Side-chain replacements in a minibinder against a phage tail lysozyme domain

The target is a bacterial phage tail lysozyme domain-containing protein, possibly one domain of it: MGLIGKTTPEKIWNFLKSKGLSSCGAAGLMGNLYAESGLNPQNLQNSYEKKLGHTDASYTAAVDNGSYGNFARDGAGYGLAQWTYHTRKAALLEYAKAAGKSIGDLETQMGFLMKELTEATKPHCQY

The starting design is an 86-residue minibinder: MTLKEFFRSIRREDGLSREEAARVFYAAADYMASLRRARPGFGNPSEEAREESVEIFADVVYPPGEDPAAKERFKRRIRERLDRGR

Here is the predicted structure of the unmutated complex.
């Protein structure tokens, strides 16, 4: 099932609520994601755009088609949560490939984030 | 649509009082802090990005021109929660 909503904030909010987060949990998580990426799932850390010779879109395409092989280890922050550390980026890439989706797919990145949160912390705020 | 605009629309649609909205964002700040502590790569925002989150929450609870002293107290409390380890 695709994400529900007309805009990116609406889609993310509705997804988080469907996974059982309270309103405060969803708001807190979205605050963090906004600070990291402006809620842009294809966001490539700006200093690395020049360093790697890529835009947000060209980086995503190159990772997806395999012409760029250093996604996990290039040290560049990427995506909604600005995944940077190589083990986390490798896991994200593996997750996207297993789903048959682009590394920059919003729903896929949200699913991966929820998997990480479930494995690491309780997903619920008390209120 | 900006995140601030979205949160304002949710408060409006849900009919949240100032007090109810404040409680939501206090809890949101606590959750943000706990996520950053639990997930090091998740929580490395600049000071500017941190203050932007504070401003977003405060502007949703205290619209411009409403009770500026209370708004500054609210912002201080949000910052305190964001800065605490959990």
């Amino acid at each position: 099932m695709g994400l529900i909503g007309k805009t990116t904030p609406e889609k993310i909010w509705n997804f988080l609520k469907s996974k059982g987060l309270s309103s405060c949990g969803a708001a807190g998580l979205m605050g963090n994601l906004y600070a990291e990426s402006g809620l842009n799932p294809q966001n490539l850390q700006n200093s690395y755009e020049k360093k790697l010779g890529h835009t947000d879109a060209s980086y995503t395409a190159a990772v997806d088609n395999g012409s760029y092989g250093n996604f996990a280890r290039d040290g560049a922050g990427y995506g909604l949560a600005q995944w940077t550390y190589h083990t986390r980026k490798a896991a994200l890439l593996e997750y996207a490939k297993a789903a048959g989706k682009s590394i920059g797919d919003l729903e896929t990145q949200m699913g991966f984030l929820m998997k990480e949160l479930t494995e690491a912390t309780k997903p619920h705020c008390q209120y | 649509m900006t995140l601030k605009e979205f949160f304002r629309s949710i408060r409006r649609e849900d009919g949240l009082s100032r007090e109810e909205a404040a409680r939501v964002f206090y809890a949101a700040a606590d959750y943000m802090a706990s996520l950053r502590r639990a997930r090091p790569g998740f929580g490395n925002p600049s000071e500017e990005a941190r203050e932007e989150s504070v401003e977003i929450f405060a502007d949703v609870v205290y619209p411009p021109g409403e009770d500026p002293a209370a708004k500054e107290r609210f912002k201080r409390r949000i910052r305190e929660r964001l800065d605490r380890g959990r």

The site is mostly helical. Binder helix 1 lies against target P9, E10, W13 and M30, while helix 2 follows the target's stretch from C24 to N32, which is rich in glycine and alanine. The next binder loop reaches target R88, L113 and E116, and helix 3 meets target Y34 and A35.

All structures and binding effects here are computed, not measured. Each variant is made from, and compared with, the best design so far, called the incumbent.

1. What does F7V do in binder helix 1? Result: Predicted binding is much weaker. The phenylalanine rests against target W13, A27 and M30, and with valine the binder cannot be placed reliably. A short, branched side chain probably cannot span that nonpolar patch.

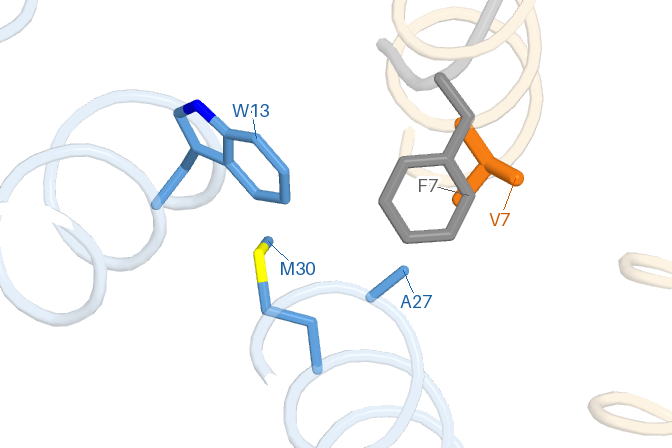
Binder F7V, with the old side chain in gray, the new one in orange, and target W13, A27 and M30 in blue. Throughout, dashed lines are the polar contacts of just the one model drawn; the text goes by what most predictions agree on, which may be fewer bonds.

2. How does F42G fare in the loop after binder helix 2? Result: It ranks worse. The ring of F42 contacts target L113, whereas the glycine variant has no dependable bound structure. Glycine removes a nonpolar surface and loosens the backbone, and either could matter.

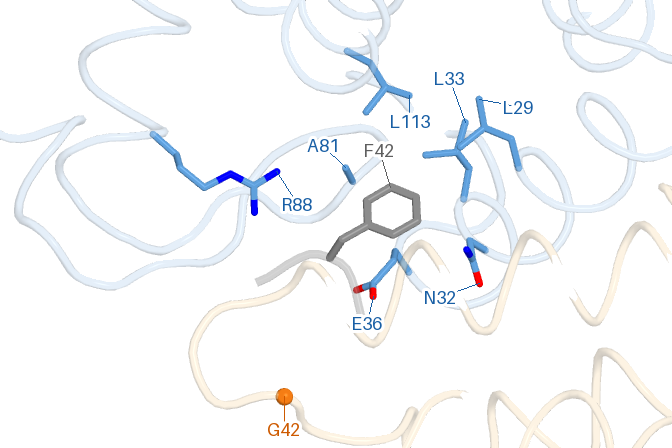
F42G laid onto the earlier design's pose, near target residues including A81, R88 and L113.

3. What about F42L at the same position? Result: The replacement is predicted to be harmful. The modelled complex is too uncertain to show whether leucine still reaches target L113. Since leucine is also nonpolar, the size or flat shape of the ring may be what counts.

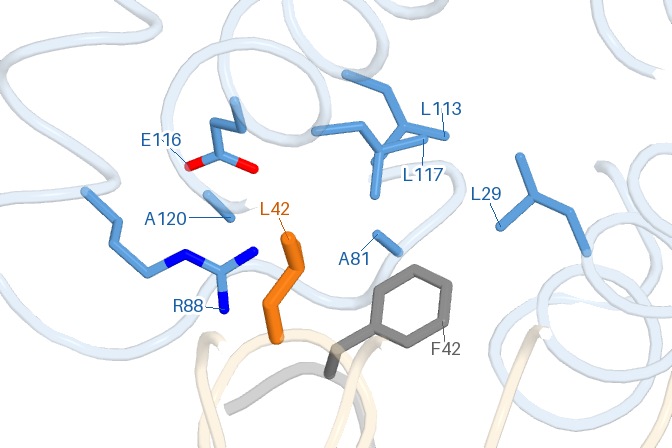
F42L among target residues including R88, L113, E116 and L117.

4. What happens with L35K in binder helix 2? Result: The variant ranks far worse. The leucine only grazes target L29, N32, L117 and T121, yet with lysine no clear binding arrangement emerges. A plausible reason is the cost of bringing a charge into sheltered, partly nonpolar surroundings.

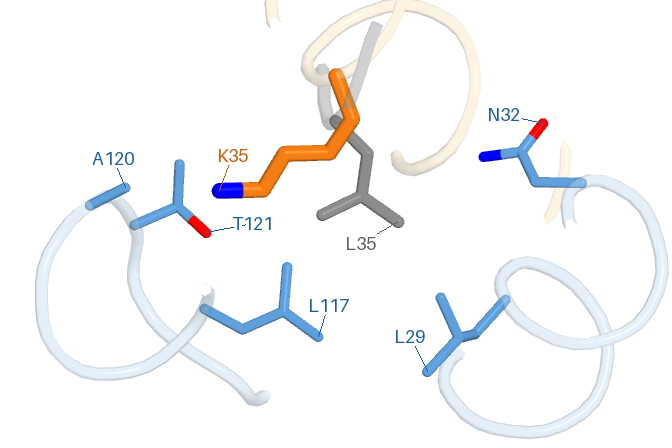
L35K superimposed on the earlier design's pose, with target L29, N32, L117, A120 and T121.

5. How does A28L, also in helix 2, compare? Result: Predicted binding is far weaker, and the starting design remains the incumbent. The alanine's methyl group sits against target C24 and A27, while the leucine variant's placement is uncertain. The two helices probably approach too closely here to admit a larger side chain.

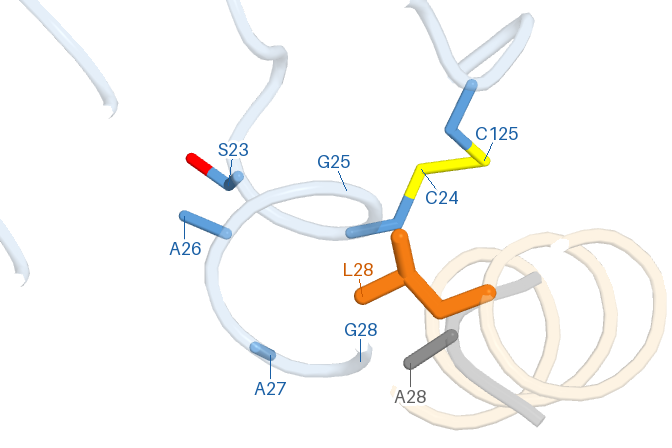
A28L laid onto the earlier design's pose, beside target residues including C24, A27 and G28.

6. What comes of pairing D14Y in helix 1 with G43L in the loop? Result: The pair ranks far better, and both replacements enter the incumbent. D14 has no lasting contact, and the tyrosine only brushes target W13, K17 and S23. G43 skims target E36, whereas leucine settles against target A81. Nearby, binder G41 gains a backbone hydrogen bond to target R88, and binder R39 no longer sits close to that like charge. Binder M32 and S34 also gain contacts with target L29 and P123, respectively. This suggests a better-seated loop, but neither replacement can take the credit alone.

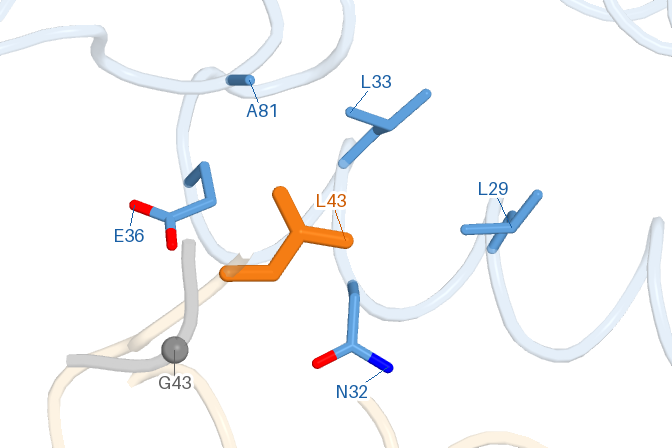
G43L with target L29, N32, L33, E36 and A81.

7. What is the effect of V24L in helix 2? Result: Predicted binding is much stronger, making this the new incumbent. Valine scarcely reaches target C24 and Y127, while leucine lies against target S23 and C24. Its extra reach seems to close a gap, and leucine generally suits a helix better than valine does. The gain comes even though binder M32 loses target L29 and binder L35 loses target L117.

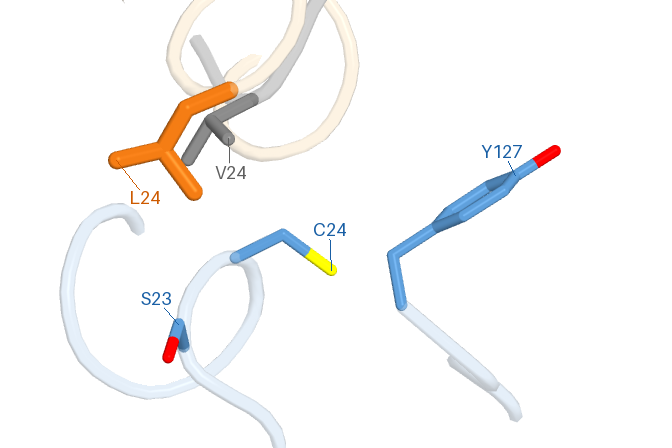
V24L beside target S23, C24 and Y127.

8. Does N44D in the binder loop change the ranking? Result: It is predicted to be harmless but brings no gain, so N44 stays. Both residues make a backbone hydrogen bond to target E36, which may explain why the side chain matters little. Binder M32 and L35 regain their contacts with target L29 and L117, to no evident benefit.

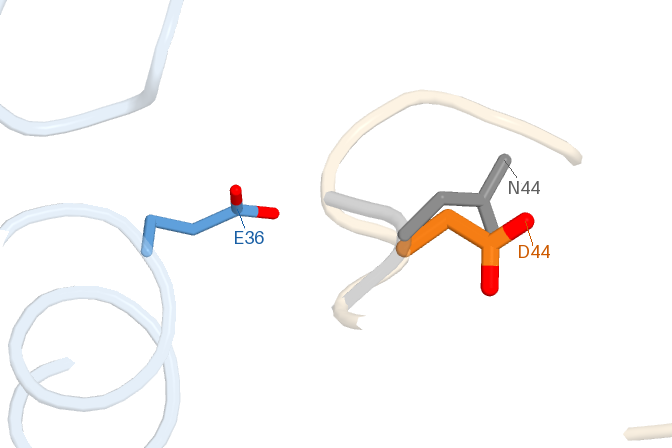
N44D next to target E36.

9. How does M32Y fare in helix 2? Result: It ranks far worse. Methionine lies across target G28 and N32. Tyrosine stays against N32 and adds a hydrogen bond to it, but leaves G28. A flexible chain probably fits the shallow surface over that glycine better than a rigid ring, and a new hydrogen bond need not repay a poorer fit.

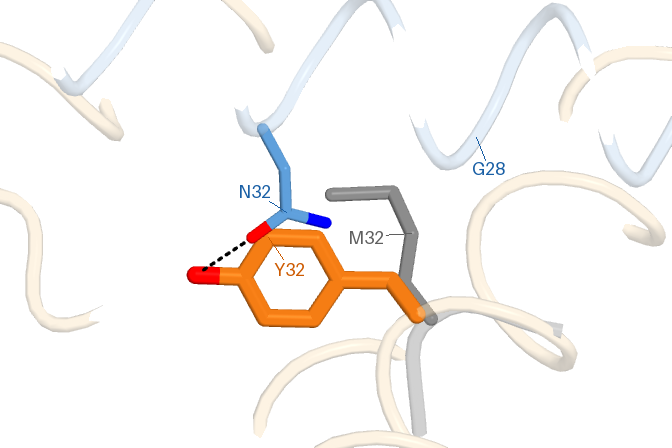
M32Y with target G28 and N32.

10. What does A28Y do in the same helix? Result: The replacement is predicted to be very harmful. Where alanine fits against target C24 and A27, tyrosine leaves the binder without a well-defined position. Together with A28L, this points to a lack of room for either aromatic or aliphatic bulk.

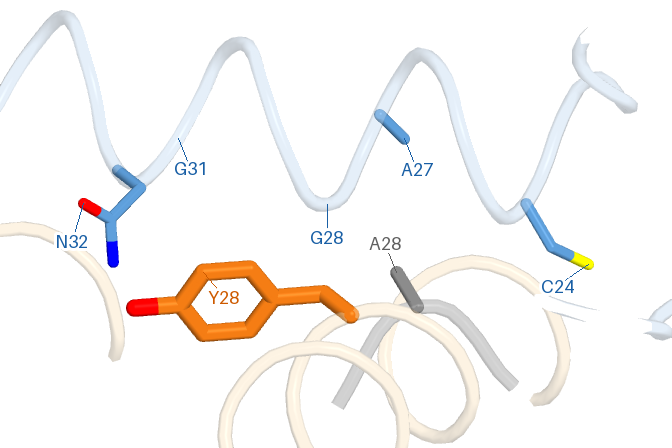
A28Y facing target C24, A27, G28, G31 and N32.

11. What if I10M in helix 1 accompanies A28L? Result: Predicted binding is much weaker. In the incumbent, I10 leans on target W13 and A28 on target C24 and A27, but the variant gives no trustworthy structure to compare. A28L alone is enough for a large drop in variant 5, so it is the likelier cause, and the effect of I10M remains unknown.

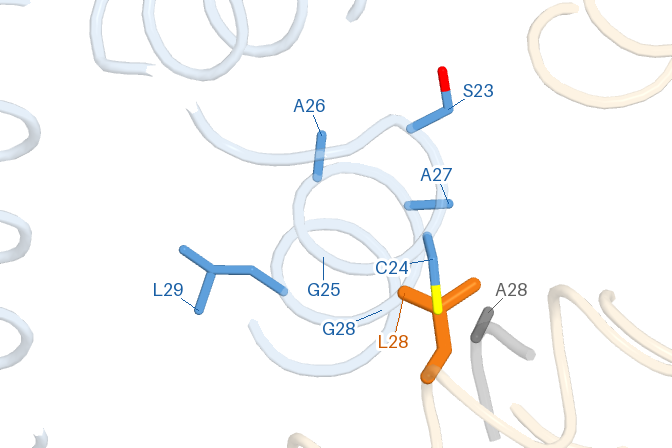
A28L along the target stretch from S23 to L29.

12. How do F6R in helix 1 and L35M in helix 2 fare together? Result: The variant ranks about the same, and neither replacement is kept. Arginine preserves the phenylalanine's contacts with target P9, E10 and W13, though not M30, perhaps because its long stem can stand in for the ring. At binder position 35, the contact shifts from target P123 to L29, and binder M1 picks up target E10. Both replacements may be tolerated, or their effects may cancel.

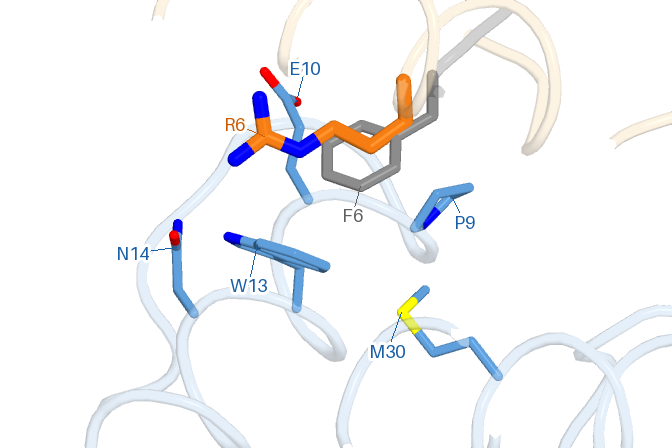
F6R with target P9, E10, W13, N14 and M30.

13. What does F42G do now that its neighbour is L43? Result: It ranks far worse. In this incumbent, F42 nestles among target L113, E116 and L117 and makes a backbone hydrogen bond to target R88. Glycine keeps only glancing contact with target E36 and R88. Binder L3 also loses target L39, while binder E52 gains target Y34. As variants 2 and 3 suggest, the ring appears to anchor the loop.

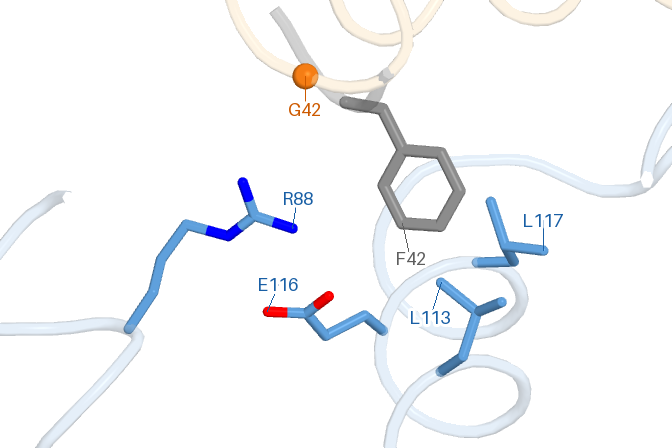
F42G with target R88, L113, E116 and L117.

14. What follows from F7G in helix 1? Result: Predicted binding is far weaker. The ring's contacts with target W13 and A27 vanish, and glycine supplies nothing steady in their place. Binder M1 also loses target T7, and binder L3 loses target M30 and L39, suggesting that the start of helix 1 loosens. New contacts from binder L24 and F25 do not compensate.

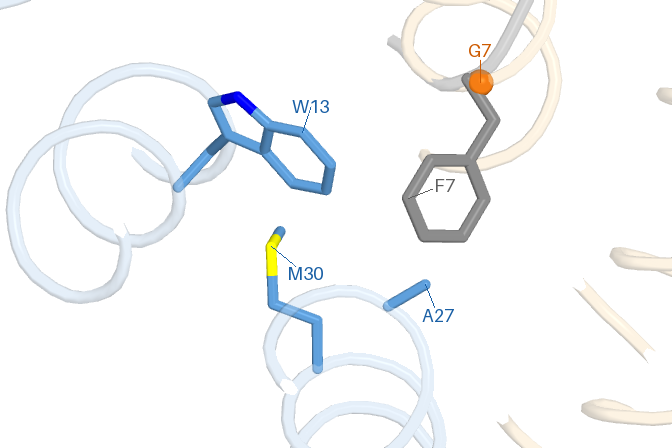
F7G opposite target W13, A27 and M30.

15. And how does F7N compare with the incumbent? Result: This replacement is also predicted to be very harmful. No reliable complex shows what becomes of the contacts with target W13 and A27. Asparagine's small, polar amide is probably a poor match for that nonpolar surface.

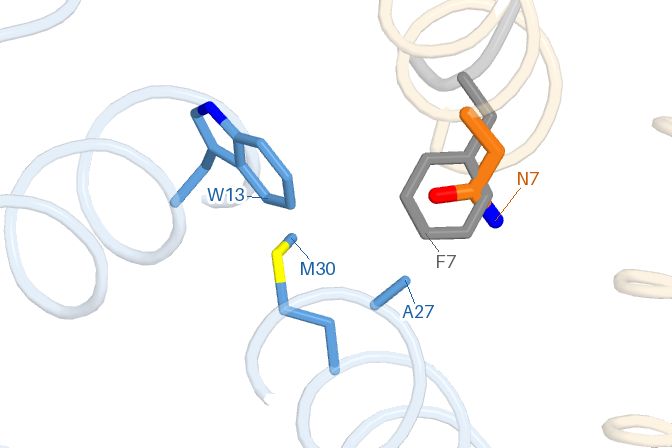
F7N beside target W13, A27 and M30.

16. What happens when L43G in the loop is combined with A49L in helix 3? Result: The variant ranks far worse. L43 fits against target N32, L33 and A81, whereas glycine only brushes target E36, A81 and R88. Binder F42 also loses its hydrogen bond to target R88 and its contact with E116. Binder position 49 meets target A35 with either side chain, and binder Y31, M32 and E52 gain contacts. The losses cluster in the loop, which implicates L43G, although a cost from A49L cannot be excluded.

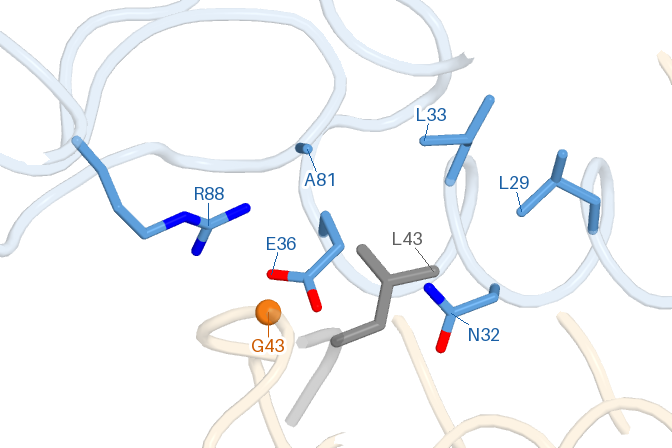
L43G among target residues including N32, L33, E36 and A81.

17. What is the effect of F7W? Result: Predicted binding is weaker. Tryptophan meets target W13 and A27 just as phenylalanine does, but binder L3 loses target M30 and L39, while binder E52 gains a hydrogen bond and packing with target Y34. The larger ring may nudge helix 1 aside, though the contacts alone do not settle the cause.

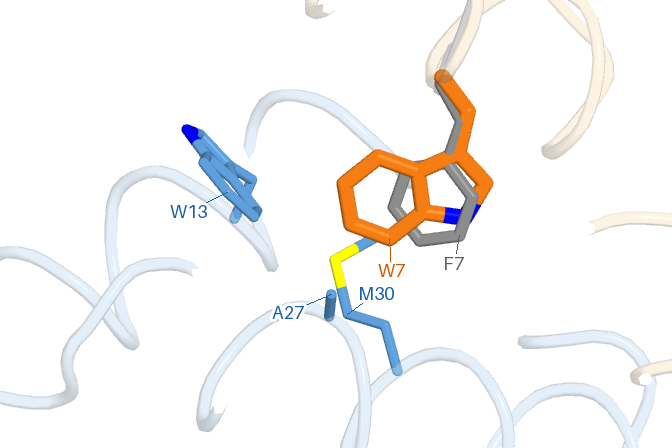
F7W with target W13, A27 and M30.

18. How does S53L fare in helix 3? Result: It is predicted to be helpful and joins the incumbent. Serine touches target G31 and hydrogen-bonds to its backbone. Leucine gives up that bond but keeps the contact, and may cover the surface over the glycine more fully. Elsewhere, binder Y31 gains target G28 and L29, binder Y14 gains target W13 as F7 loses it, and binder L3 loses target M30 and L39. Some of the benefit may come from this wider shift.

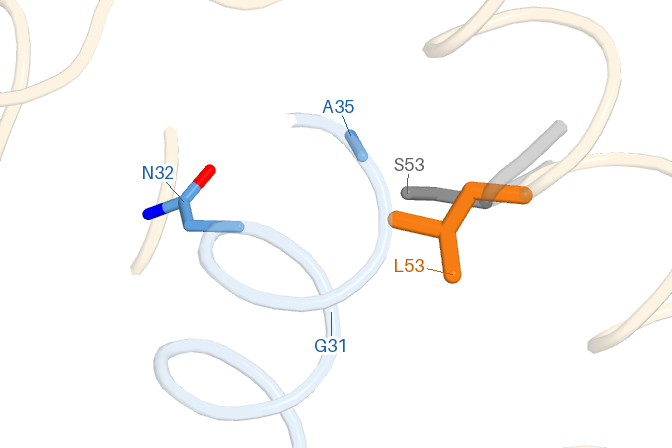
S53L near target G31, N32 and A35.

19. What does F7Y do in this incumbent? Result: The ranking is about unchanged, so F7 stays. Tyrosine keeps the contact with target A27 and adds hydrogen bonds to the backbone of target A27 and G31. Its similar ring probably preserves the fit, while the new bonds may only repay the cost of taking the hydroxyl out of water.

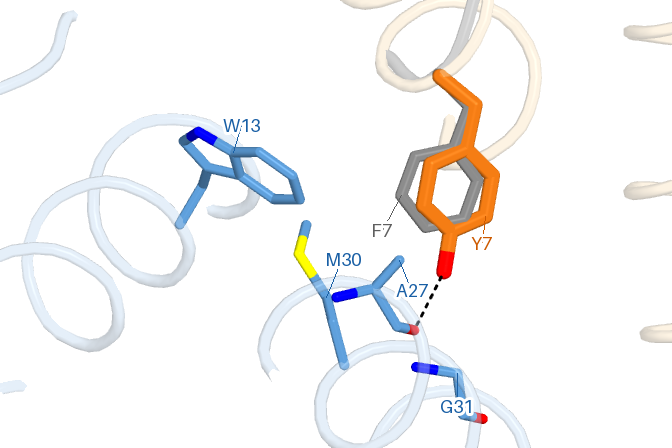
F7Y with target W13, A27, M30 and G31.

The best design overall is variant 18, which carries D14Y, V24L, G43L and S53L. It ranks far better than the start, and its interface is predicted with confidence.

Its sequence is: MTLKEFFRSIRREYGLSREEAARLFYAAADYMASLRRARPGFLNPSEEAREELVEIFADVVYPPGEDPAAKERFKRRIRERLDRGR

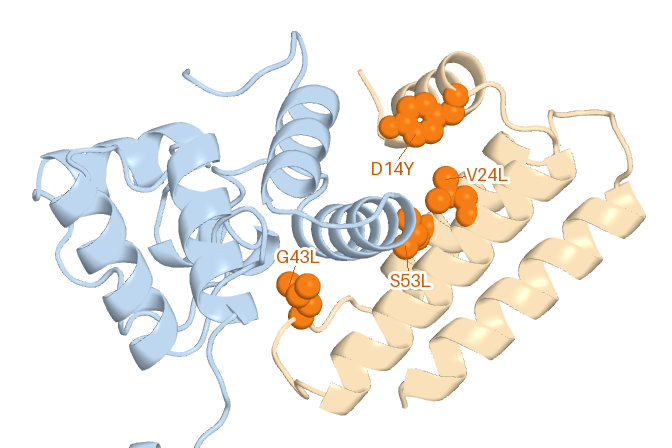
The whole final complex, with the target in pale blue, the binder in pale orange and the side chains that differ from the start as orange spheres.

What does this target want from a binder? Along binder helix 2, the predictions favor side chains closely matched to the available space: leucine at 24 to reach target S23 and C24, a small alanine at 28 against target A27, and flexible methionine at 32 over target G28 and N32. Binder position 35 appears to prefer a nonpolar residue. On helix 3, leucine at 53 is favored over serine against target G31.

In helix 1, the predictions favor phenylalanine or tyrosine at 7, facing target A27. In the loop, they favor phenylalanine at 42 against target R88, L113, E116 and L117. Leucine at 43, by target N32 and A81, and tyrosine at 14, by target W13, are favored as a pair, with the contacts pointing more toward the leucine.

The predictions argue against bulk at binder position 28, tyrosine at 32, lysine at 35, glycine or leucine at 42, and small residues or, less severely, tryptophan at 7. An added hydrogen bond does not by itself raise the ranking, and across these variants, nonpolar side chains of suitable size and shape appear to matter more.